# Side-chain swaps in a minibinder against ribonuclease VapC

The target was ribonuclease VapC from Magnetospirillum.

Target sequence: MSGLVIDASVAIKWVIEESGSAAAIQLVGSAPLMAPDLIGAELTNVLWRHVAANRLGESAAQAAWQGCRAMLDRVYAHDELSGPALRMACALGHPAYDCFYLALAEQLDCPMVTADRRFHDRVADSEWRHRVTAL

Starting binder: MEDVESFDVTLRDREFTITFTDDGFDAFVELSPNDWILAIAQRNEDGEPFLRILYRLDGEADIEIIDL

Computed backbone of the complex, before any changes:
């Protein structure tokens, strides 16, 4: 079975109650879940923002990070994705960090799911539109 | 000694006791290198508490919401 690339916008919904959490939970067990290793850094930053806003304690944030990471079936090194990600970012006019996920989906010949509406809409209006699904 | 809180939960017909840390927001239980439980205490929009439980049992991952 082909896998599914997910990004930090989806994974955070596993550990933080917010719009789309039920849909994000339904992805668990539906297909192999994959991401570039950069997801760890993104999750760190998102969780830190919740701590800084007093919505989460630091201990809970550490556990949440571990939970998100443990839910992923496979993580890929970003090094070989940098070239394709840069090309996609330039073509889309979009920050490159998100394009690493799209580059991975392209490399693995599988779809990706994102909860980032702006990123989704940019990709949906491009040559890669078949790769992205909104959560 | 810090105050702790424990909850008995049933996941896939198996019973576990989950003990929270002093901050009361999370508990992690490692059952084996591949099987684990992470419980996070949270509140909904109405301020009512619930547990969000992420786990892997027998190699299968799942997430469950348990009202407190």
């Amino acid at each position: 079975m082909s896998g599914l690339v997910i990004d930090a916008s989806v994974a955070i919904k596993w550990v933080i109650e917010e719009s789309g959490s039920a849909a994000a939970i339904q992805l668990v067990g539906s297909a192999p879940l994959m991401a570039p290793d950069l997801i760890g850094a993104e999750l760190t930053n998102v969780l830190w923002r919740h701590v800084a806003a007093n919505r989460l304690g630091e201990s809970a944030a550490q556990a949440a990070w571990q939970g998100c990471r443990a839910m992923l079936d496979r993580v890929y090194a970003h090094d070989e994705l940098s070239g394709p990600a840069l090309r996609m970012a330039c073509a889309l006019g979009h920050p490159a960090y998100d394009c690493f996920y799209l580059a991975l989906a392209e490399q693995l010949d599988c779809p990706m799911v994102t909860a980032d509406r702006r990123f989704h809409d940019r990709v949906a209006d491009s040559e890669w539109r078949h790769r992205v699904t909104a959560l | 000694m810090e105050d702790v809180e424990s909850f008995d939960v049933t996941l896939r017909d198996r019973e576990f006791t989950i003990t929270f840390t002093d901050d009361g927001f999370d508990a992690f239980v490692e059952l084996s290198p591949n099987d684990w439980i992470l419980a996070i205490a949270q509140r909904n929009e109405d301020g009512e508490p619930f547990l969000r439980i992420l786990y892997r049992l027998d190699g299968e991952a799942d997430i469950e919401i348990i009202d407190l």

Nothing was measured in a lab: every structure and outcome here was a model's prediction.

## Round 1: A61F and D62F

Both swaps put aromatic rings on the binder's sixth strand, where A61 rested against target M71 and D62 grazed target V28 and M71. The result was a poorer predicted binder. The model could not place it reliably, so no contacts showed which ring was the trouble.

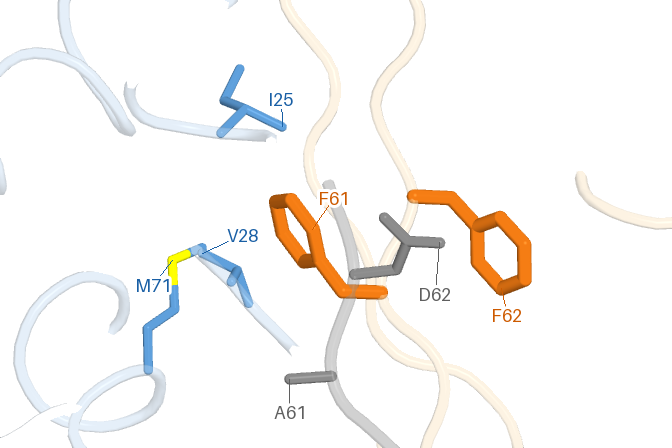
Binder swaps A61F and D62F near target I25, V28 and M71, with old side chains gray, new ones orange and target residues blue. Each close-up shows one of several predicted models, with close polar atoms joined by dashes; a bond that most other predictions lack is treated as absent in the text.

## Round 2: R52L and A61M

Binder R52, on strand 5, lay against target V15 and formed a salt bridge with target E17. It became leucine, while A61, beside target M71, became methionine. By the model, this variant was less likely to bind, and its pose was uncertain. Leucine could not have kept the salt bridge, but either swap might have been responsible.

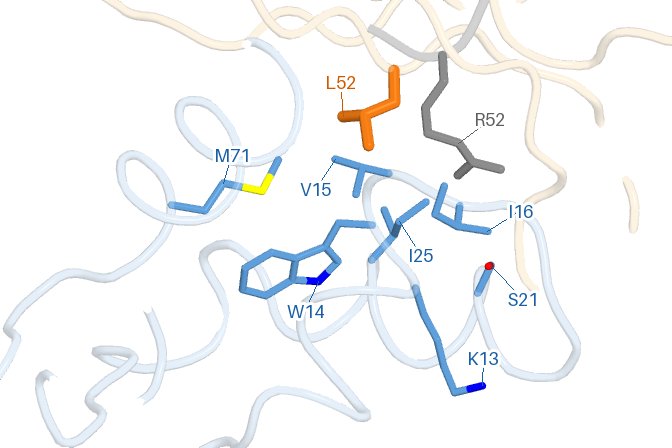
Binder swap R52L near target W14, V15 and I16.

## Round 3: I40A and A61F

On binder strand 4, I40 touched target V15 and A64. It was trimmed to alanine, and A61 was enlarged next to target M71. Predicted binding was about the same, so the starting design remained the running best. The binder shifted: A40 only brushed target A60, while F61 covered target V28 and M71. Gains and losses may have cancelled.

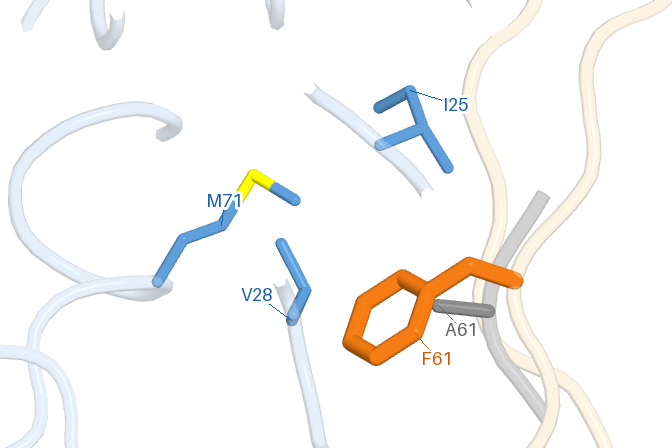
Binder swap A61F near target I25, V28 and M71, with the old binder laid onto the new pose.

## Round 4: R52K and D62K

Lysine replaced both binder R52, the partner of target E17, and D62, at the fringe of target V28 and M71. The design was about as likely to bind, by the model. K52 kept the salt bridge and met target W14, hydrogen-bonding to its backbone, while K62 stayed peripheral. That probably explained why both were tolerated.

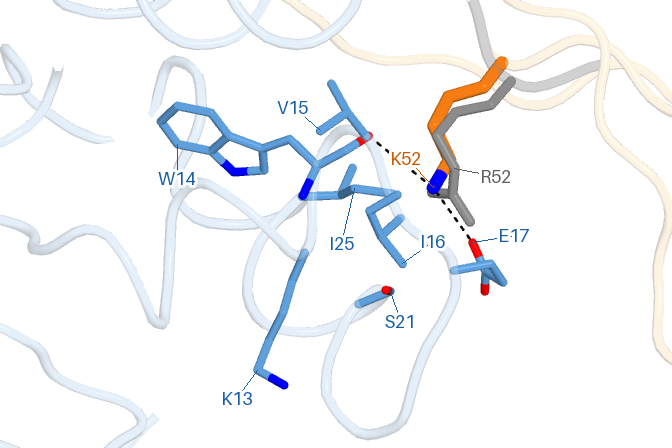
Binder swap R52K near target W14, V15 and E17.

## Round 5: I40V and F50A

These swaps shrank binder I40, which touched target V15 and A64, and F50, which leaned on target E17 from strand 5. They made a poorer predicted binder, with no dependable pose. Lost hydrophobic surface was a plausible cause, though neither swap was tested alone.

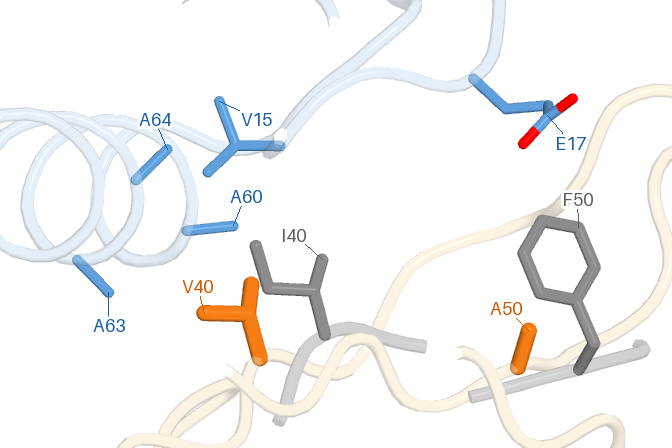
Binder swaps I40V and F50A near target V15, E17 and A64.

## Round 6: D62M

Binder D62, only just reaching target V28 and M71, became methionine. The predicted likelihood of binding hardly moved. M62 was equally marginal, suggesting that this position offered little to bury, and a new salt bridge from binder R56 to target D73 brought no evident benefit.

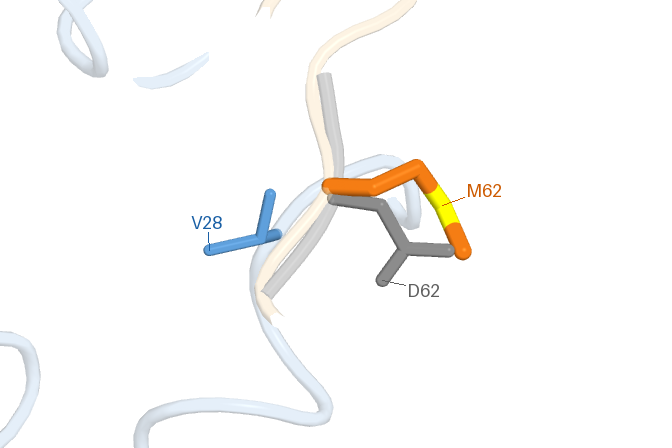
Binder swap D62M near target V28.

## Round 7: D26L and F50Y

Leucine replaced binder D26 on strand 3, which hydrogen-bonded to target S59 and touched target A60 and A63. Tyrosine replaced F50 beside target E17. This was neither a better nor a poorer predicted binder. L26 settled against target V15 and A64, while Y50 had no lasting contact. New nonpolar packing perhaps offset the lost interactions.

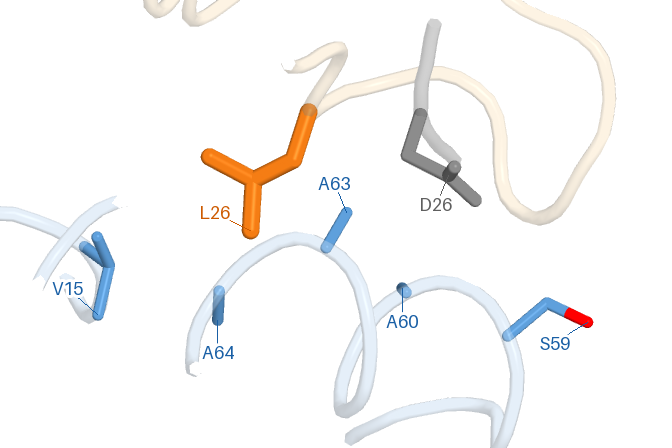
Binder swap D26L near target V15, S59 and A64.

## Round 8: D23H

D23, a binder loop residue that skimmed target S59, became histidine. The model found binding about as likely as before, and the starting design was kept. H23 made no consistent contact, so apparently little depended on this side chain at that stage.

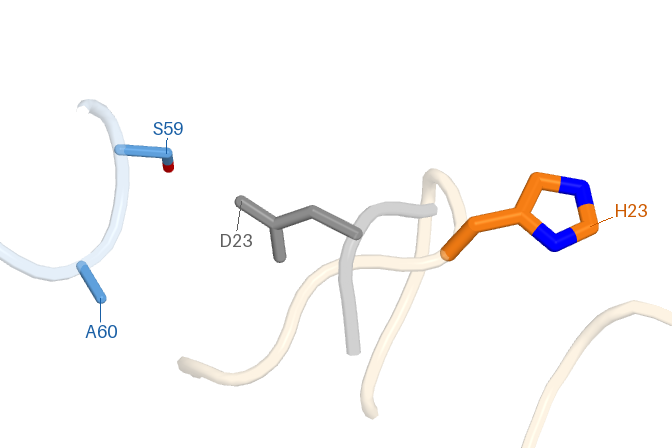
Binder swap D23H near target S59 and A60.

## Round 9: R52F

Phenylalanine replaced binder R52, which had contacted target V15 and paired with target E17. The variant was a far better predicted binder and became the running best.

F52 lay along target W14, V15, I16 and E17, where a helix ran into a loop. Binder Q42 also gained contact with target I16 and a hydrogen bond to the backbone of target E17. Since lysine had kept the charge without evident gain, a rigid nonpolar ring probably served this largely hydrophobic patch better than a salt bridge competing with water.

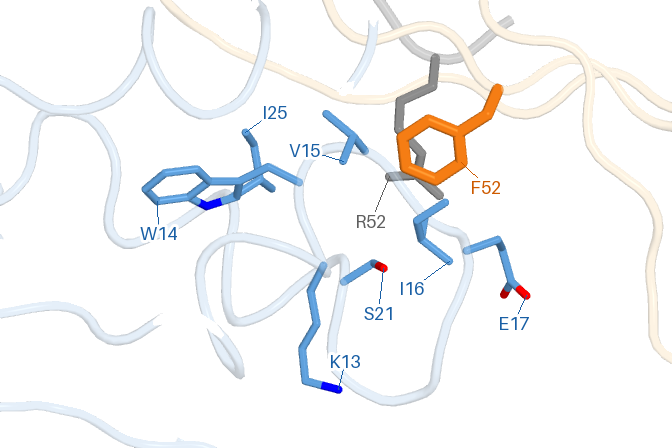
Binder swap R52F near target W14, V15, I16 and E17.

## Round 10: R43K

With F52 in place, lysine replaced binder R43 on strand 4, whose backbone hydrogen-bonded to that of target R55. Binding became less likely, by the model. K43 kept the bond and also rested against target R55, but binder L54 lost touch with target G67, and binder A61 with target M71. The local contacts did not explain the decline.

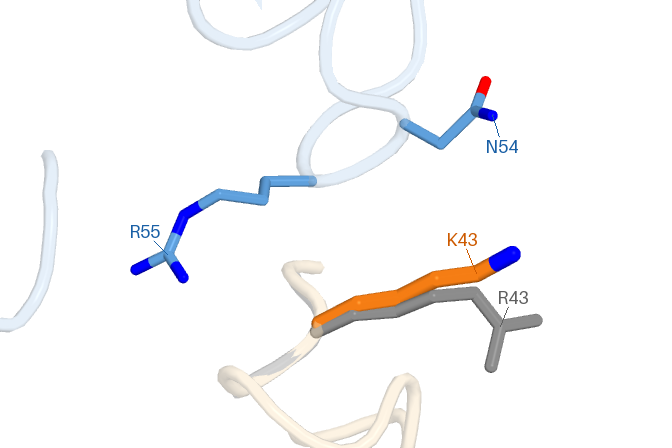
Binder swap R43K near target N54 and R55.

## Round 11: L54S and I65T

Hydroxyl-bearing residues replaced binder L54, which sat against target G67 and M71 from strand 5, and I65, which met target E17 from strand 6. Together they gave a better predicted binder, and both were carried forward.

S54 hydrogen-bonded to the backbone of target W14, while T65 only grazed target E17. Binder F52 now reached target S21, and the backbone of binder A61 bonded to target Q26. The small serine may have let the sheet settle differently, although the gain could not be assigned to either swap alone.

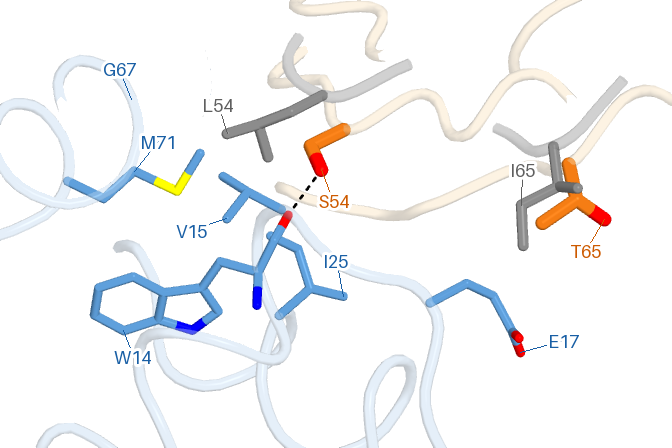
Binder swaps L54S and I65T near target W14, E17, G67 and M71.

## Round 12: F52P and R56Q

Proline replaced binder F52, then spanning target V15, I16, E17 and S21, and glutamine replaced R56, farther along strand 5 and scarcely reaching target G29. The model judged this design less likely to bind. P52 retained only target E17, and Q56 brushed target V28. Losing the ring and putting proline in a strand were plausible costs, though not separated from R56Q.

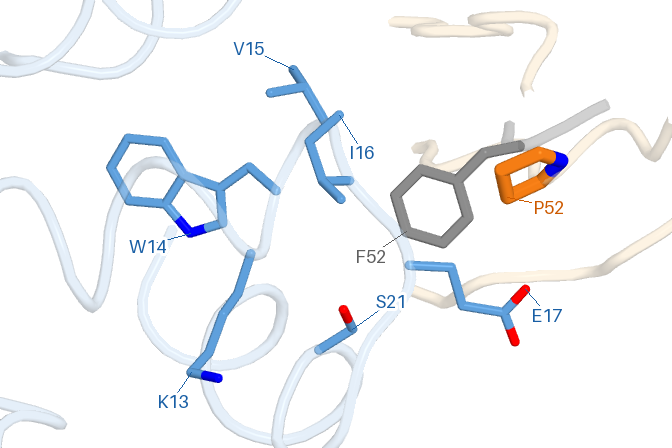
Binder swap F52P near target V15, I16, E17 and S21.

## Round 13: S54E

Binder S54, hydrogen-bonded to the backbone of target W14, became glutamate. A far poorer predicted binder resulted. E54 lost the bond and lay among target W14, I25 and M71. Burying a carboxylate there without a countercharge was probably expensive, a penalty that neither leucine nor serine had faced.

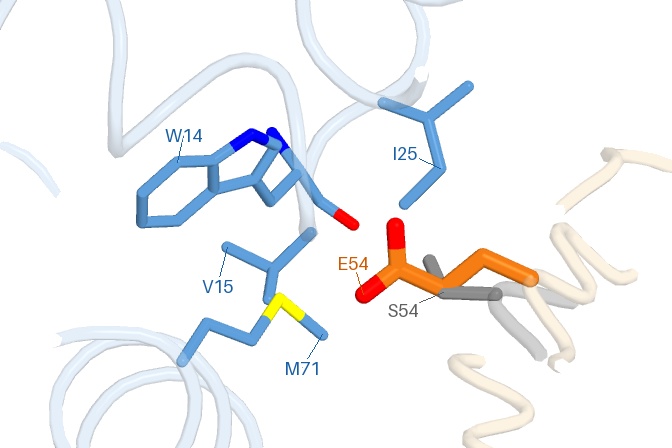
Binder swap S54E near target W14, I25 and M71.

## Round 14: F25Q and R43K

F25, in a binder loop and in faint contact with target A60, became glutamine. Binder R43, now resting on target R55 as well as bonding to its backbone, again became lysine. This design was more likely to bind, by the model, and took over as the running best with both swaps.

Q25 lay against target G57 and A60 and hydrogen-bonded to the backbone of target S59 and A60, while K43 kept the arginine's contacts. An amide suits the exposed backbone groups at the start of a helix, which made Q25 the likelier contributor. Still, it was never tried alone, and R43K had been tried alone only in an earlier design.

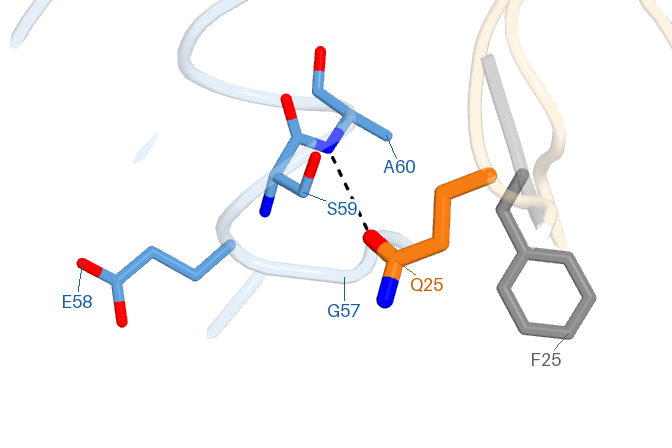
Binder swap F25Q near target G57, S59 and A60.

## Round 15: D23E and A41E

Glutamate replaced both binder D23, by now hydrogen-bonded to target S59, and A41, on strand 4 at the edge of target L56 and A60. By the model, binding was far less likely, and no trustworthy pose emerged. A long acid may have crowded position 41, or the extra carbon may have spoiled the bond at 23, but no contacts could settle it.

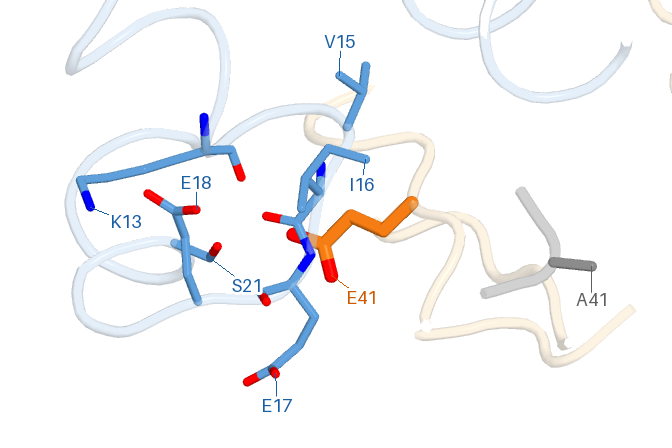
Binder swap A41E, with the variant laid onto the earlier design's pose and target V15, I16, E17 and E18 drawn.

## Round 16: R56M and A61M

Binder R56 lightly touched target G29, while A61 nestled against target I25 and V28 with its backbone bonded to target Q26. Changing both to methionine produced a far poorer predicted binder. M56 grazed target V28, and M61 added target M71 but lost the backbone bond. Binder F52 and I63 also lost target S21 and A22, respectively, as though added bulk had pushed the sheet off that helix.

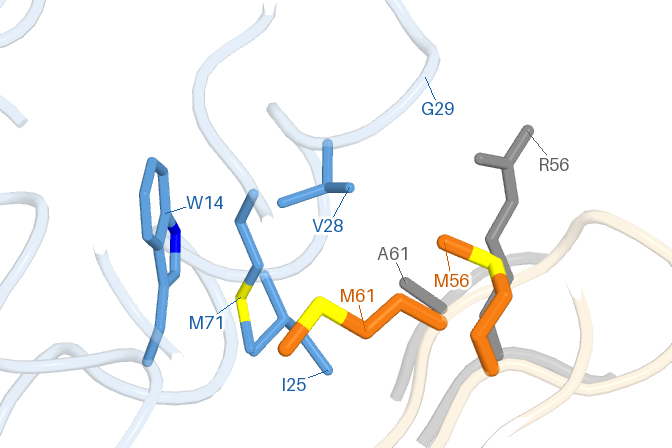
Binder swaps A61M and R56M near target I25, V28, G29 and M71.

## Round 17: F50I and R56M

The binder swap R56M, near target G29, was now paired with isoleucine in place of F50, which leaned on target E17. Predicted binding was essentially unchanged, and neither swap was kept. I50 preserved its contact and M56 rested on target V28. Position 50 apparently needed no ring, and the tolerance of M56 cast suspicion on A61M in the previous round.

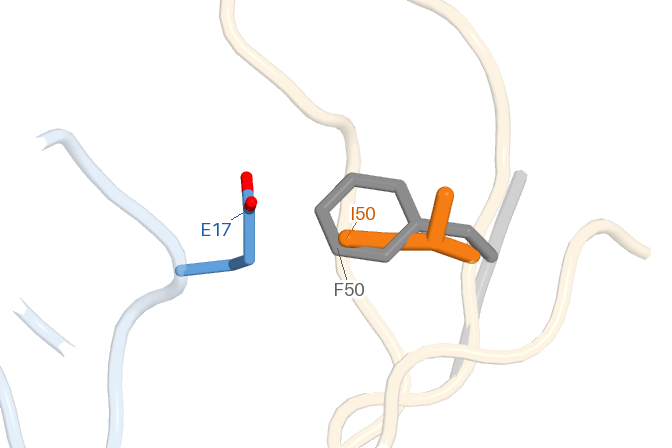
Binder swap F50I near target E17.

## Round 18: V29I and I63V

Binder V29, on strand 3 with no regular target contact, gained a carbon, while I63, on strand 6 against target S21, A22 and I25, lost one. The variant was a comparable predicted binder, leaving the running best in place. I29 stayed out of the interface and V63 kept the same partners, so valine seemed sufficient there.

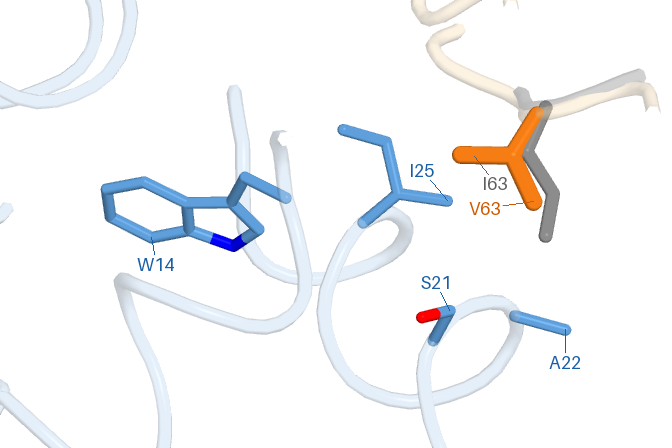
Binder swap I63V near target S21, A22 and I25.

## Round 19: L38F and A61I

Phenylalanine replaced binder L38, which loosely met target V15, A63, G67 and M71 from strand 4. Isoleucine replaced A61 beside target I25, Q26 and V28. The pair left the design far less likely to bind, by the model.

Yet F38 pressed against all of the leucine's neighbours plus target A64, and I61 kept the alanine's contacts and backbone bond. The contacts did not account for the drop, and overpacking by either residue was only a guess.

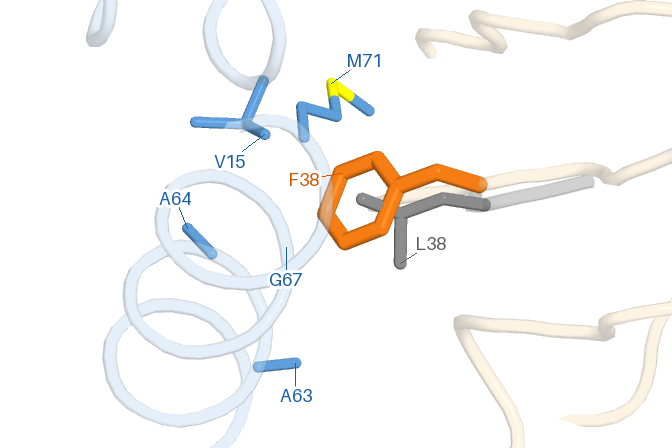
Binder swap L38F near target V15, A63, A64, G67 and M71.

## What this target wanted from a binder

The best design came from round 14 and carried F25Q, R43K, R52F, L54S and I65T. It was a far better predicted binder than the start, with a confidently modelled interface.

Final binder: MEDVESFDVTLRDREFTITFTDDGQDAFVELSPNDWILAIAQKNEDGEPFLFISYRLDGEADIETIDL

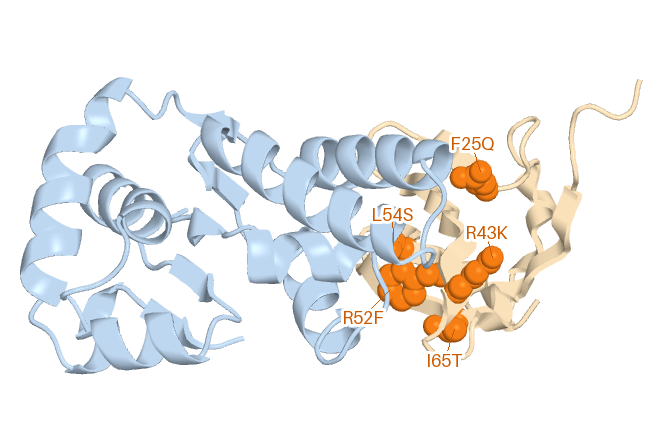
The whole final complex, with the target pale blue, the binder pale orange and side chains that differ from the start as orange spheres.

The predictions most clearly favored an aromatic ring at binder position 52, lying over target V15, I16, E17 and S21. They also favored designs whose neutral polar side chains bonded to the target's backbone: binder S54 to target W14, Q42 to target V15 and E17, and Q25 to target S59 and A60. Binder D23 and D26 held target S59, and binder K43 paired backbones with target R55.

Nonpolar residues completed the modelled interface, with binder W36 on target M71, I40 on target A63 and A64, and F50 on target E17. Binder A61 and I63 followed the helix carrying target I25. Isoleucine at 50 and valine at 63 were tolerated.

The predictions disfavored an acid at binder position 54 and, in paired swaps, proline at 52, glutamates at 23 and 41, and trimming 40 and 50 together. Once the backbone of binder A61 had bonded to target Q26, both variants that enlarged it were far poorer predicted binders, so alanine looked the safer choice even when a larger residue offered more contact.